User: The target is the RNA chaperone Hfq from Thermoanaerobaculum: MENNQQKPSMDVQDSFLATLRREGKPVFVYLLTGKRLTGFIKRFDRYCLVVESHGQEHLVFKHAVASLCLARGEGEGGS

The starting nanobody, numbered sequentially, is: QVQLQESGGGLVQPGGSLRLSCAASGTILSDSANGWYRQAPGKERELVASISIKGSLFYAESVEGRFTISRDNVKNTLYLQMNSLKPEDTAMYYCRDNTKSSWGQGTQVTVSS

Predicted starting complex, target first:
């Protein structure tokens, strides 16, 4: 009975990241080192983000990320 | 192929204004996020302004209140209106289709008396 397991739903992390990538909205990525990247999410998987910051792609390991938010001056108010 | 052509740069005195244009072909700008970047001599390239697919705007702190990004979807052209220009704004300015990762060739802006 293949249908006894529910398919995994997109979790909060994946949904949040996918929306930002699709819309092309810039983000602040706060790293545990205390640095902040400003840029665009290009790709991501379970372990990593690819963030393009100022025209250069960065491979960012998710375990090094403290938080991520929309860059200043942009909100979700229009939804 | 995607082609982005910037124009409108030049020499201007401090406090002056310029309007940059970026005409696109081989892509539809309204289907992409787009941005303006700049690179001053000896410095890293930096994001100046962007417009998302749905039209949400972002500005770097150094230009907020002075620069305005806009997009004309009929002309398939991205604009950057630059007011109250300062010598620190001197740079090569590039437009970019951020979704397709395509760059223009750049237009020079020089702010000097």

All structures and outcomes here are computed predictions, not assay results.

The first variant carries F58L and N98H. The binder's Phe58, in CDR2, rests against the target's Pro26 and Ala71, while Asn98, in CDR3, touches the target's Phe40 and makes a backbone hydrogen bond with its Lys42. What happens?

Reply: The predicted effect is negative, so the starting design remains the current lead. No reliable binding mode emerges, leaving it unclear which mutation is responsible.

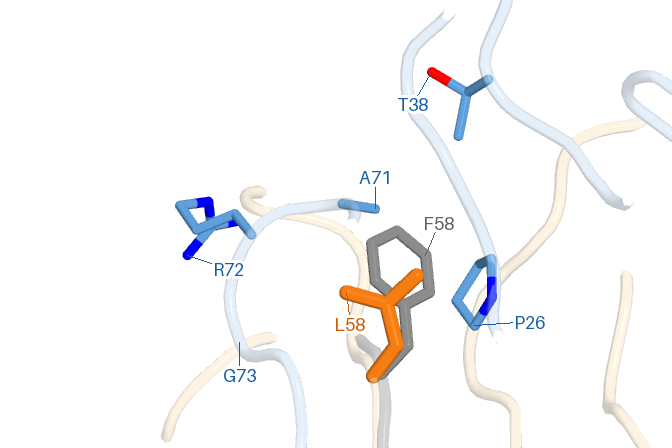
F58L beside the target's Pro26, Ala71 and Arg72, with old side chains in gray, new ones in orange and target residues in blue. Dashes in these pictures mark polar contacts in a single prediction; the discussion ignores those that don't recur across predictions.

User: What about F58L with S56Y? Ser56, also in CDR2, touches the target's Glu74.

Reply: The predicted effect is strongly positive, and this variant becomes the current lead. Tyr56 lies against the target's Lys25, Pro26, Leu70 and Gly73 and hydrogen-bonds to the backbone of Ala71 and Gly73. Leu58 keeps Pro26 and Ala71 and adds Arg72. Tyrosine's ring and hydroxyl plausibly suit this mix of nonpolar surface and exposed backbone, though neither mutation is tested alone.

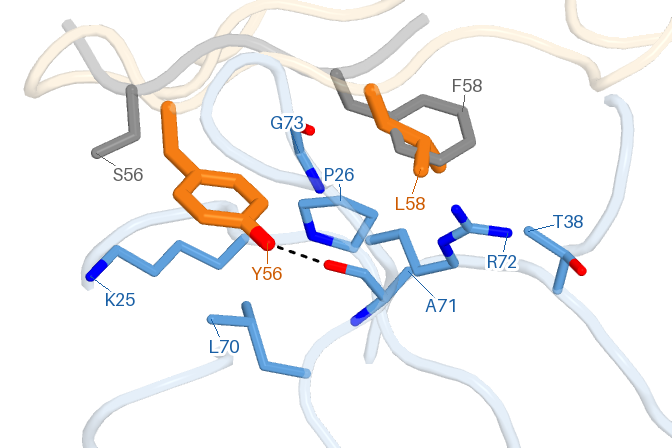
S56Y and F58L with the target's Lys25, Pro26, Leu70, Ala71, Arg72 and Gly73.

User: Next come Y56R, replacing that tyrosine, and T99R in CDR3, where Thr99 only grazes the target's Lys42.

Reply: This pair has a large negative predicted effect, and the nanobody cannot be placed with confidence. Losing the ring may matter, as may adding positive charges near the target's Lys25 and Lys42.

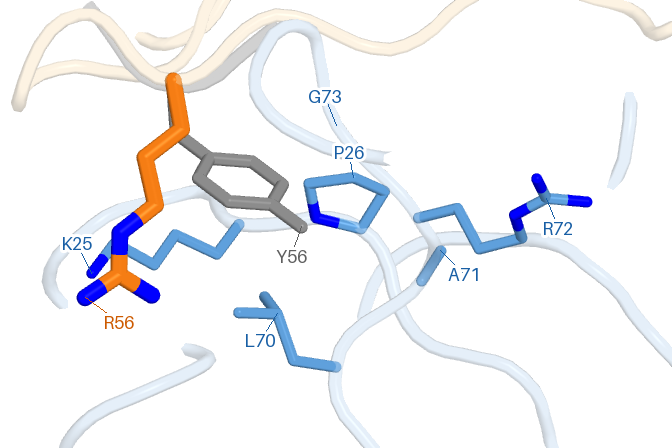
Y56R, overlaid on the current lead's pose, near the target's Lys25, Pro26 and Ala71.

User: And Y56I with L58F? Both current residues touch the target's Pro26.

Reply: The effect is predicted to be strongly negative, with no dependable pose. Isoleucine lacks tyrosine's reach and hydroxyl, so hydrophobicity alone may not suffice, although the restored Phe58 could contribute too.

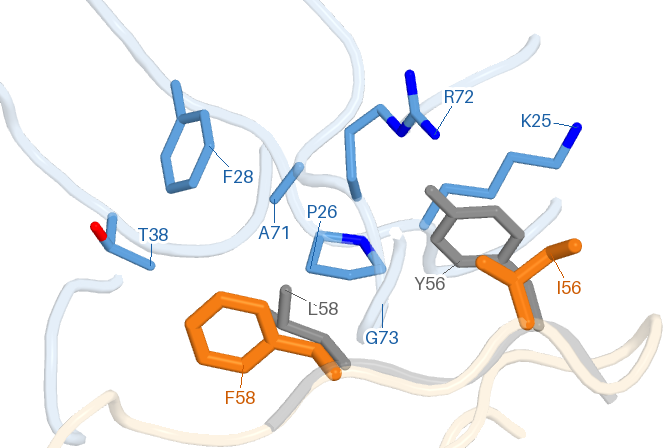
Y56I and L58F near the target's Lys25, Pro26, Ala71 and Arg72.

User: What of R96H and N98W in CDR3? Arg96 forms a salt bridge with the target's Glu52, and Asn98 has its backbone bond to Lys42.

Reply: Together they have a sharply negative predicted effect, and the binding mode is uncertain. A mostly neutral histidine would probably give up the salt bridge, and tryptophan may be too bulky.

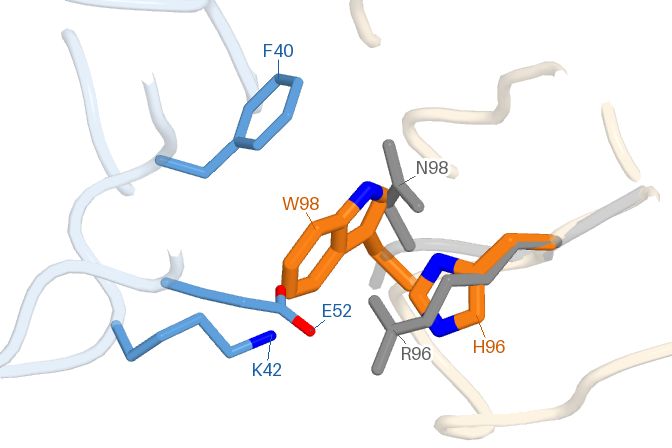
R96H and N98W, overlaid on the current lead's pose, with the target's Phe40, Lys42 and Glu52.

User: How about N34L and S52A? Asn34, in CDR1, has no lasting target contact, and Ser52, in CDR2, touches the target's Lys25.

Reply: Here the predicted effect is positive, and both mutations join the current lead. Ala52 still touches Lys25 and Leu34 stays off the target, so contacts do not explain the gain. Better support for the binder's loops is one possibility.

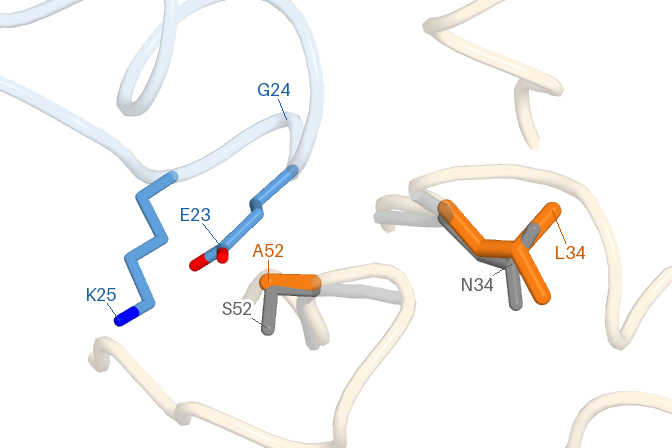
N34L and S52A with the target's Glu23, Gly24 and Lys25.

User: Now A33H and S50I. Ala33, in CDR1, sits against the target's Gly24, and Ser50, in CDR2, against its Phe40.

Reply: The prediction is a strongly negative effect, without a trustworthy pose. Both mutations enlarge small residues that already meet the target, so crowding at either site is a reasonable guess.

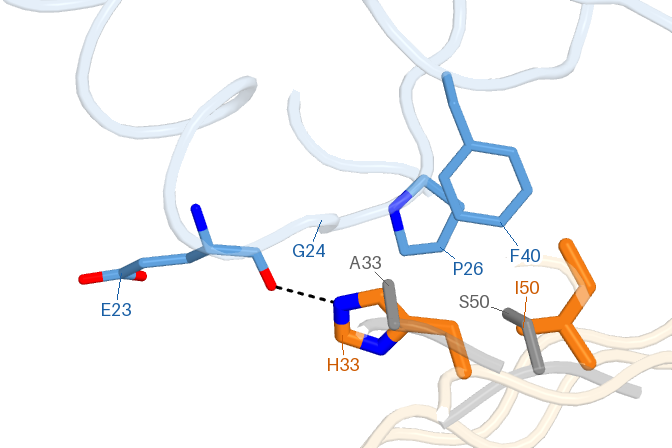
A33H and S50I near the target's Gly24 and Phe40.

User: What do I28T in CDR1 and L57T in CDR2 do? Neither original residue consistently contacts the target.

Reply: Their predicted effect is neutral, so the current lead stands. Neither threonine engages the target, which probably explains the indifference. Elsewhere, the binder's Glu64 meets the target's like-charged Glu74.

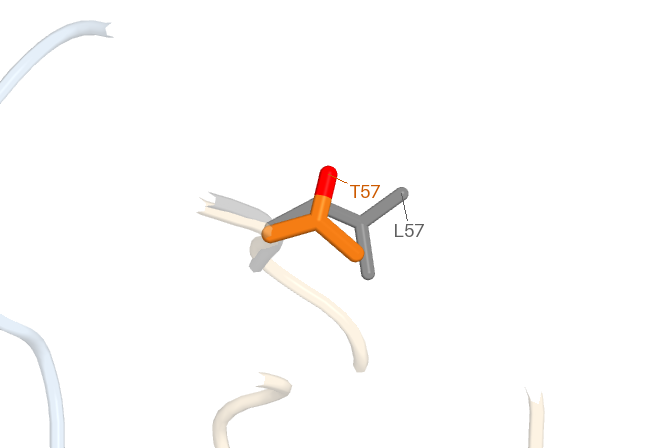
L57T, with no target residue close enough to draw.

User: Consider Y56D with L58P. Tyr56 now touches the target's Lys25, Pro26, Leu70 and Ala71, bonding to the Ala71 backbone, and Leu58 covers Pro26, Ala71 and Arg72.

Reply: A large negative effect is predicted, and no convincing complex forms. Aspartate is short and charged, probably a poor cover for this patch, while proline may distort the binder's backbone.

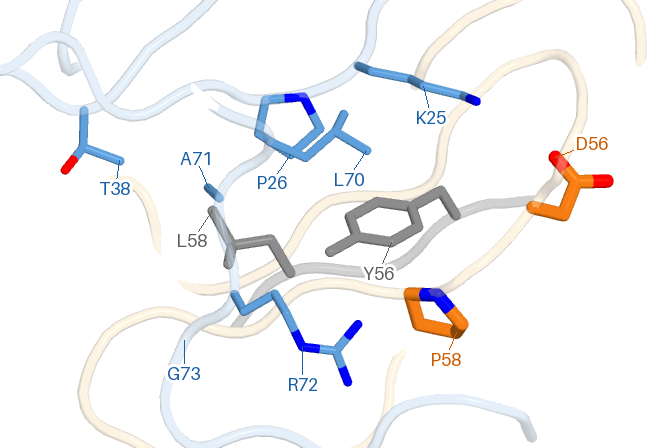
Y56D and L58P with the target's Lys25, Pro26, Leu70, Ala71 and Arg72.

User: What about T99K and S101D in CDR3? Thr99 brushes the target's Lys42, and Ser101 hydrogen-bonds to it.

Reply: The predicted effect is negative. Asp101 forms a salt bridge with Lys42 but also sits near the target's Glu57, while Lys99 merely skims its Arg22. Like charges may offset the new bridge, and the extra contacts of the binder's Tyr37 and Arg96 with the target's Glu52 do not rescue the variant.

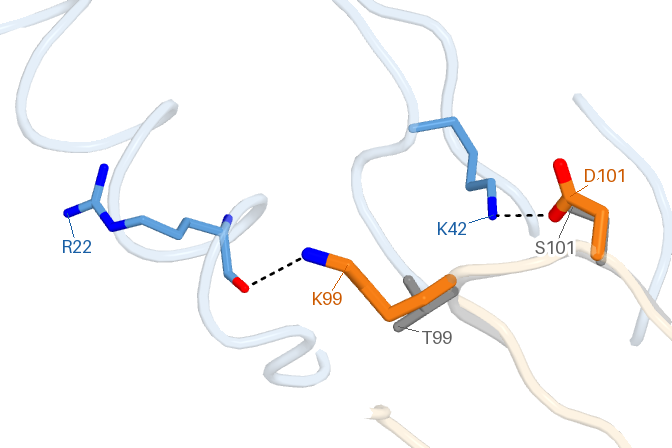
T99K and S101D with the target's Arg22 and Lys42.

User: Suppose I28T is paired with N98H. Ile28 is off the interface, and Asn98 retains its backbone bond to the target's Lys42.

Reply: The predicted effect comes out positive, making this variant the current lead. His98 keeps the bond and restores a contact with the target's Phe40 that was lost when Tyr56 and Leu58 arrived. Since Thr28 makes no contact and appeared in a neutral variant, the histidine ring is the likelier contributor. N98H and F58L fared poorly together in the starting design, so context seems to matter.

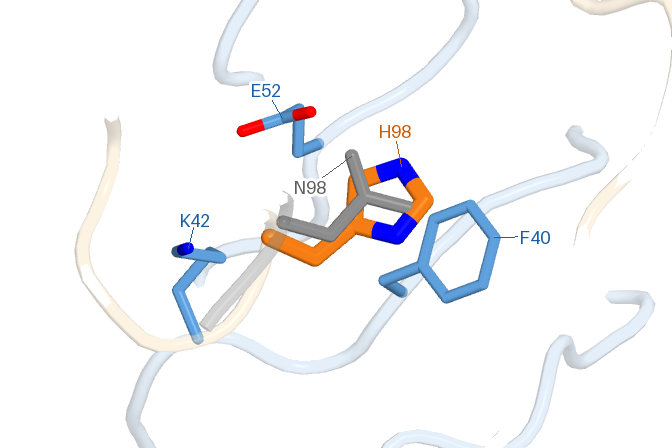
N98H with the target's Phe40, Lys42 and Glu52.

User: And I53L with L58G? Ile53, in CDR2, leans on the target's Glu23 and shares a backbone-to-backbone hydrogen bond with it. Leu58 covers Pro26, Ala71 and Arg72.

Reply: For these, the predicted effect is strongly negative. Leu53 preserves both interactions with Glu23, but Gly58 hardly reaches Pro26 and Arg72 and loses Ala71. Removing leucine's nonpolar bulk is the likelier cause, despite a new hydrogen bond from the binder's Tyr37 to the target's Glu52.

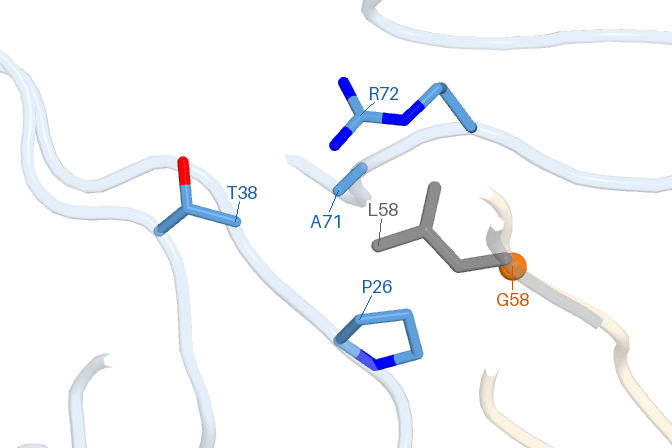
L58G near the target's Pro26, Ala71 and Arg72.

User: How do K54A and S101E fare? Lys54, in CDR2, forms a salt bridge with the target's Glu23, and Ser101 hydrogen-bonds to its Lys42.

Reply: The predicted effect is essentially nil, and neither mutation is kept. Ala54 loses contact, while Glu101 gains a salt bridge with Lys42 but, like aspartate, lies near the target's Glu57. The changes may cancel, or each may matter little.

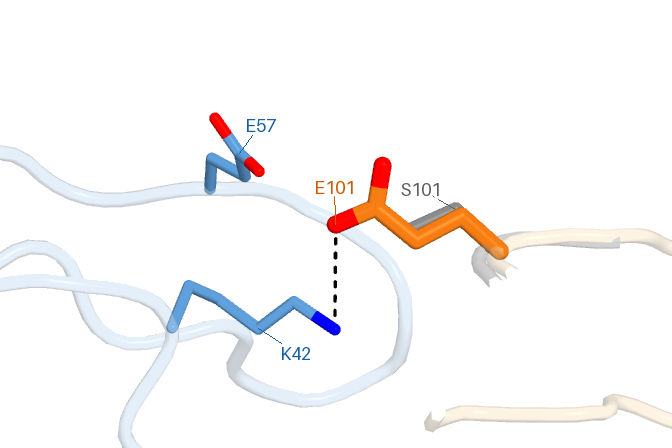
S101E between the target's Lys42 and Glu57.

User: What about L58I and R96A? Leu58 sits on the target's Pro26, Ala71 and Arg72, and Arg96 pairs with its Glu52, though close to the like-charged Lys42.

Reply: The predicted effect is heavily negative, with no well-defined pose. Alanine cannot form the salt bridge, and isoleucine branches nearer the backbone than leucine, which may spoil the fit. Either could be responsible.

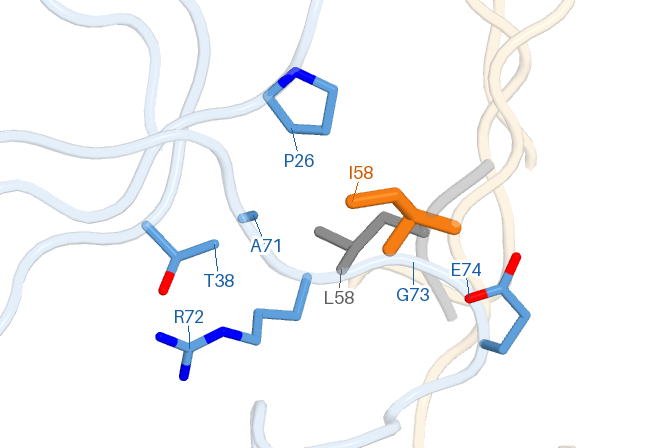
L58I with the target's Pro26, Ala71 and Arg72.

User: Then I53K and H98L? Ile53 contacts the target's Glu23, and His98 its Phe40 and Lys42.

Reply: They have a strongly negative predicted effect, which the contacts do not explain. Lys53 keeps the Glu23 interactions, touches the target's Arg22 and hydrogen-bonds to its backbone, while Leu98 retains both Phe40 and the bond to Lys42. Positive charge beside Arg22 or loss of the histidine ring might be costly.

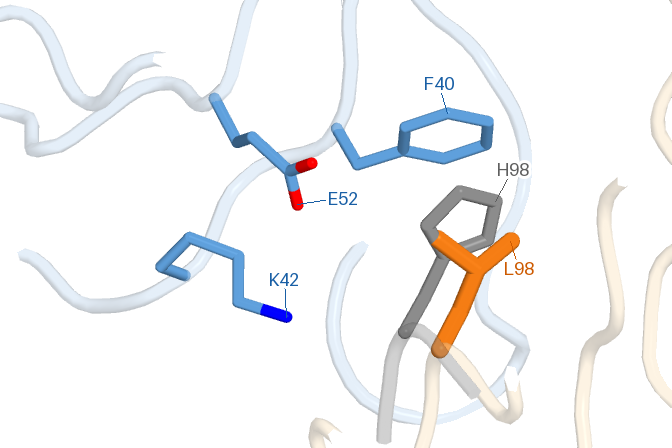
H98L with the target's Phe40, Lys42 and Glu52.

User: And L57T with Y59F in CDR2? Leu57 just brushes the target's Glu76, and Tyr59 has no persistent contact.

Reply: No appreciable effect is predicted, so the current lead is unchanged. Neither new residue holds a target contact, suggesting both positions are peripheral.

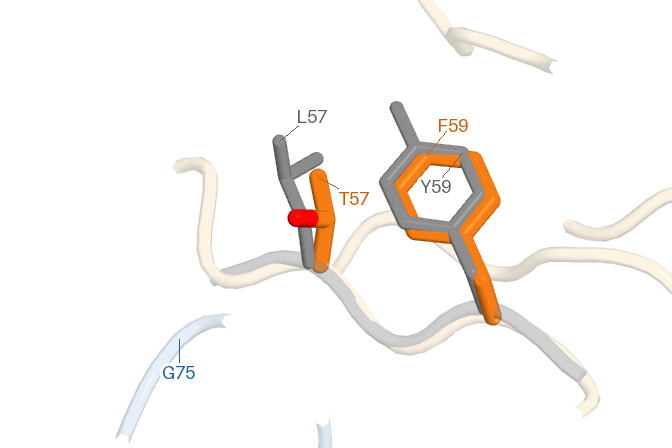
L57T and Y59F near the target's Gly75.

User: Which design is best overall, and what does this target want?

Reply: The best carries I28T, N34L, S52A, S56Y, F58L and N98H. It has a confidently modelled interface and a large positive predicted effect relative to the start: QVQLQESGGGLVQPGGSLRLSCAASGTTLSDSALGWYRQAPGKERELVASIAIKGYLLYAESVEGRFTISRDNVKNTLYLQMNSLKPEDTAMYYCRDHTKSSWGQGTQVTVSS

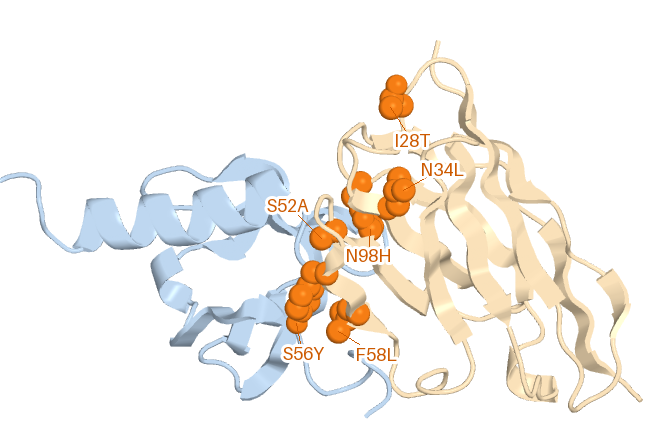
The final complex, with the target in pale blue, the binder in pale orange and mutated side chains as orange spheres.

Because mutations come in pairs, preferences at single positions are inferences. In CDR2, the predictions favor Tyr56 and Leu58 covering the target's Pro26 and Ala71 region, with a hydrogen bond from tyrosine to the target backbone. They also favor isoleucine at 53 against the target's Glu23, and small residues at binder positions 33, 50 and 52.

In CDR3, they favor positively charged Arg96 opposite the target's Glu52, a modest ring such as His98 against Phe40, and neutral Ser101 beside Lys42. Framework residues Tyr37, Leu47 and Trp103 meet the target's His54 and Gly55 loop but are untested, while binder positions 28, 57 and 59 appear tolerant.

The predictions argue against replacing Tyr56 or Arg96, removing Leu58's bulk, enlarging positions 33 and 50 together, or putting positive charge at 99. An acidic residue at 101 brings no evident benefit, perhaps because the target's Lys42 has Glu57 nearby.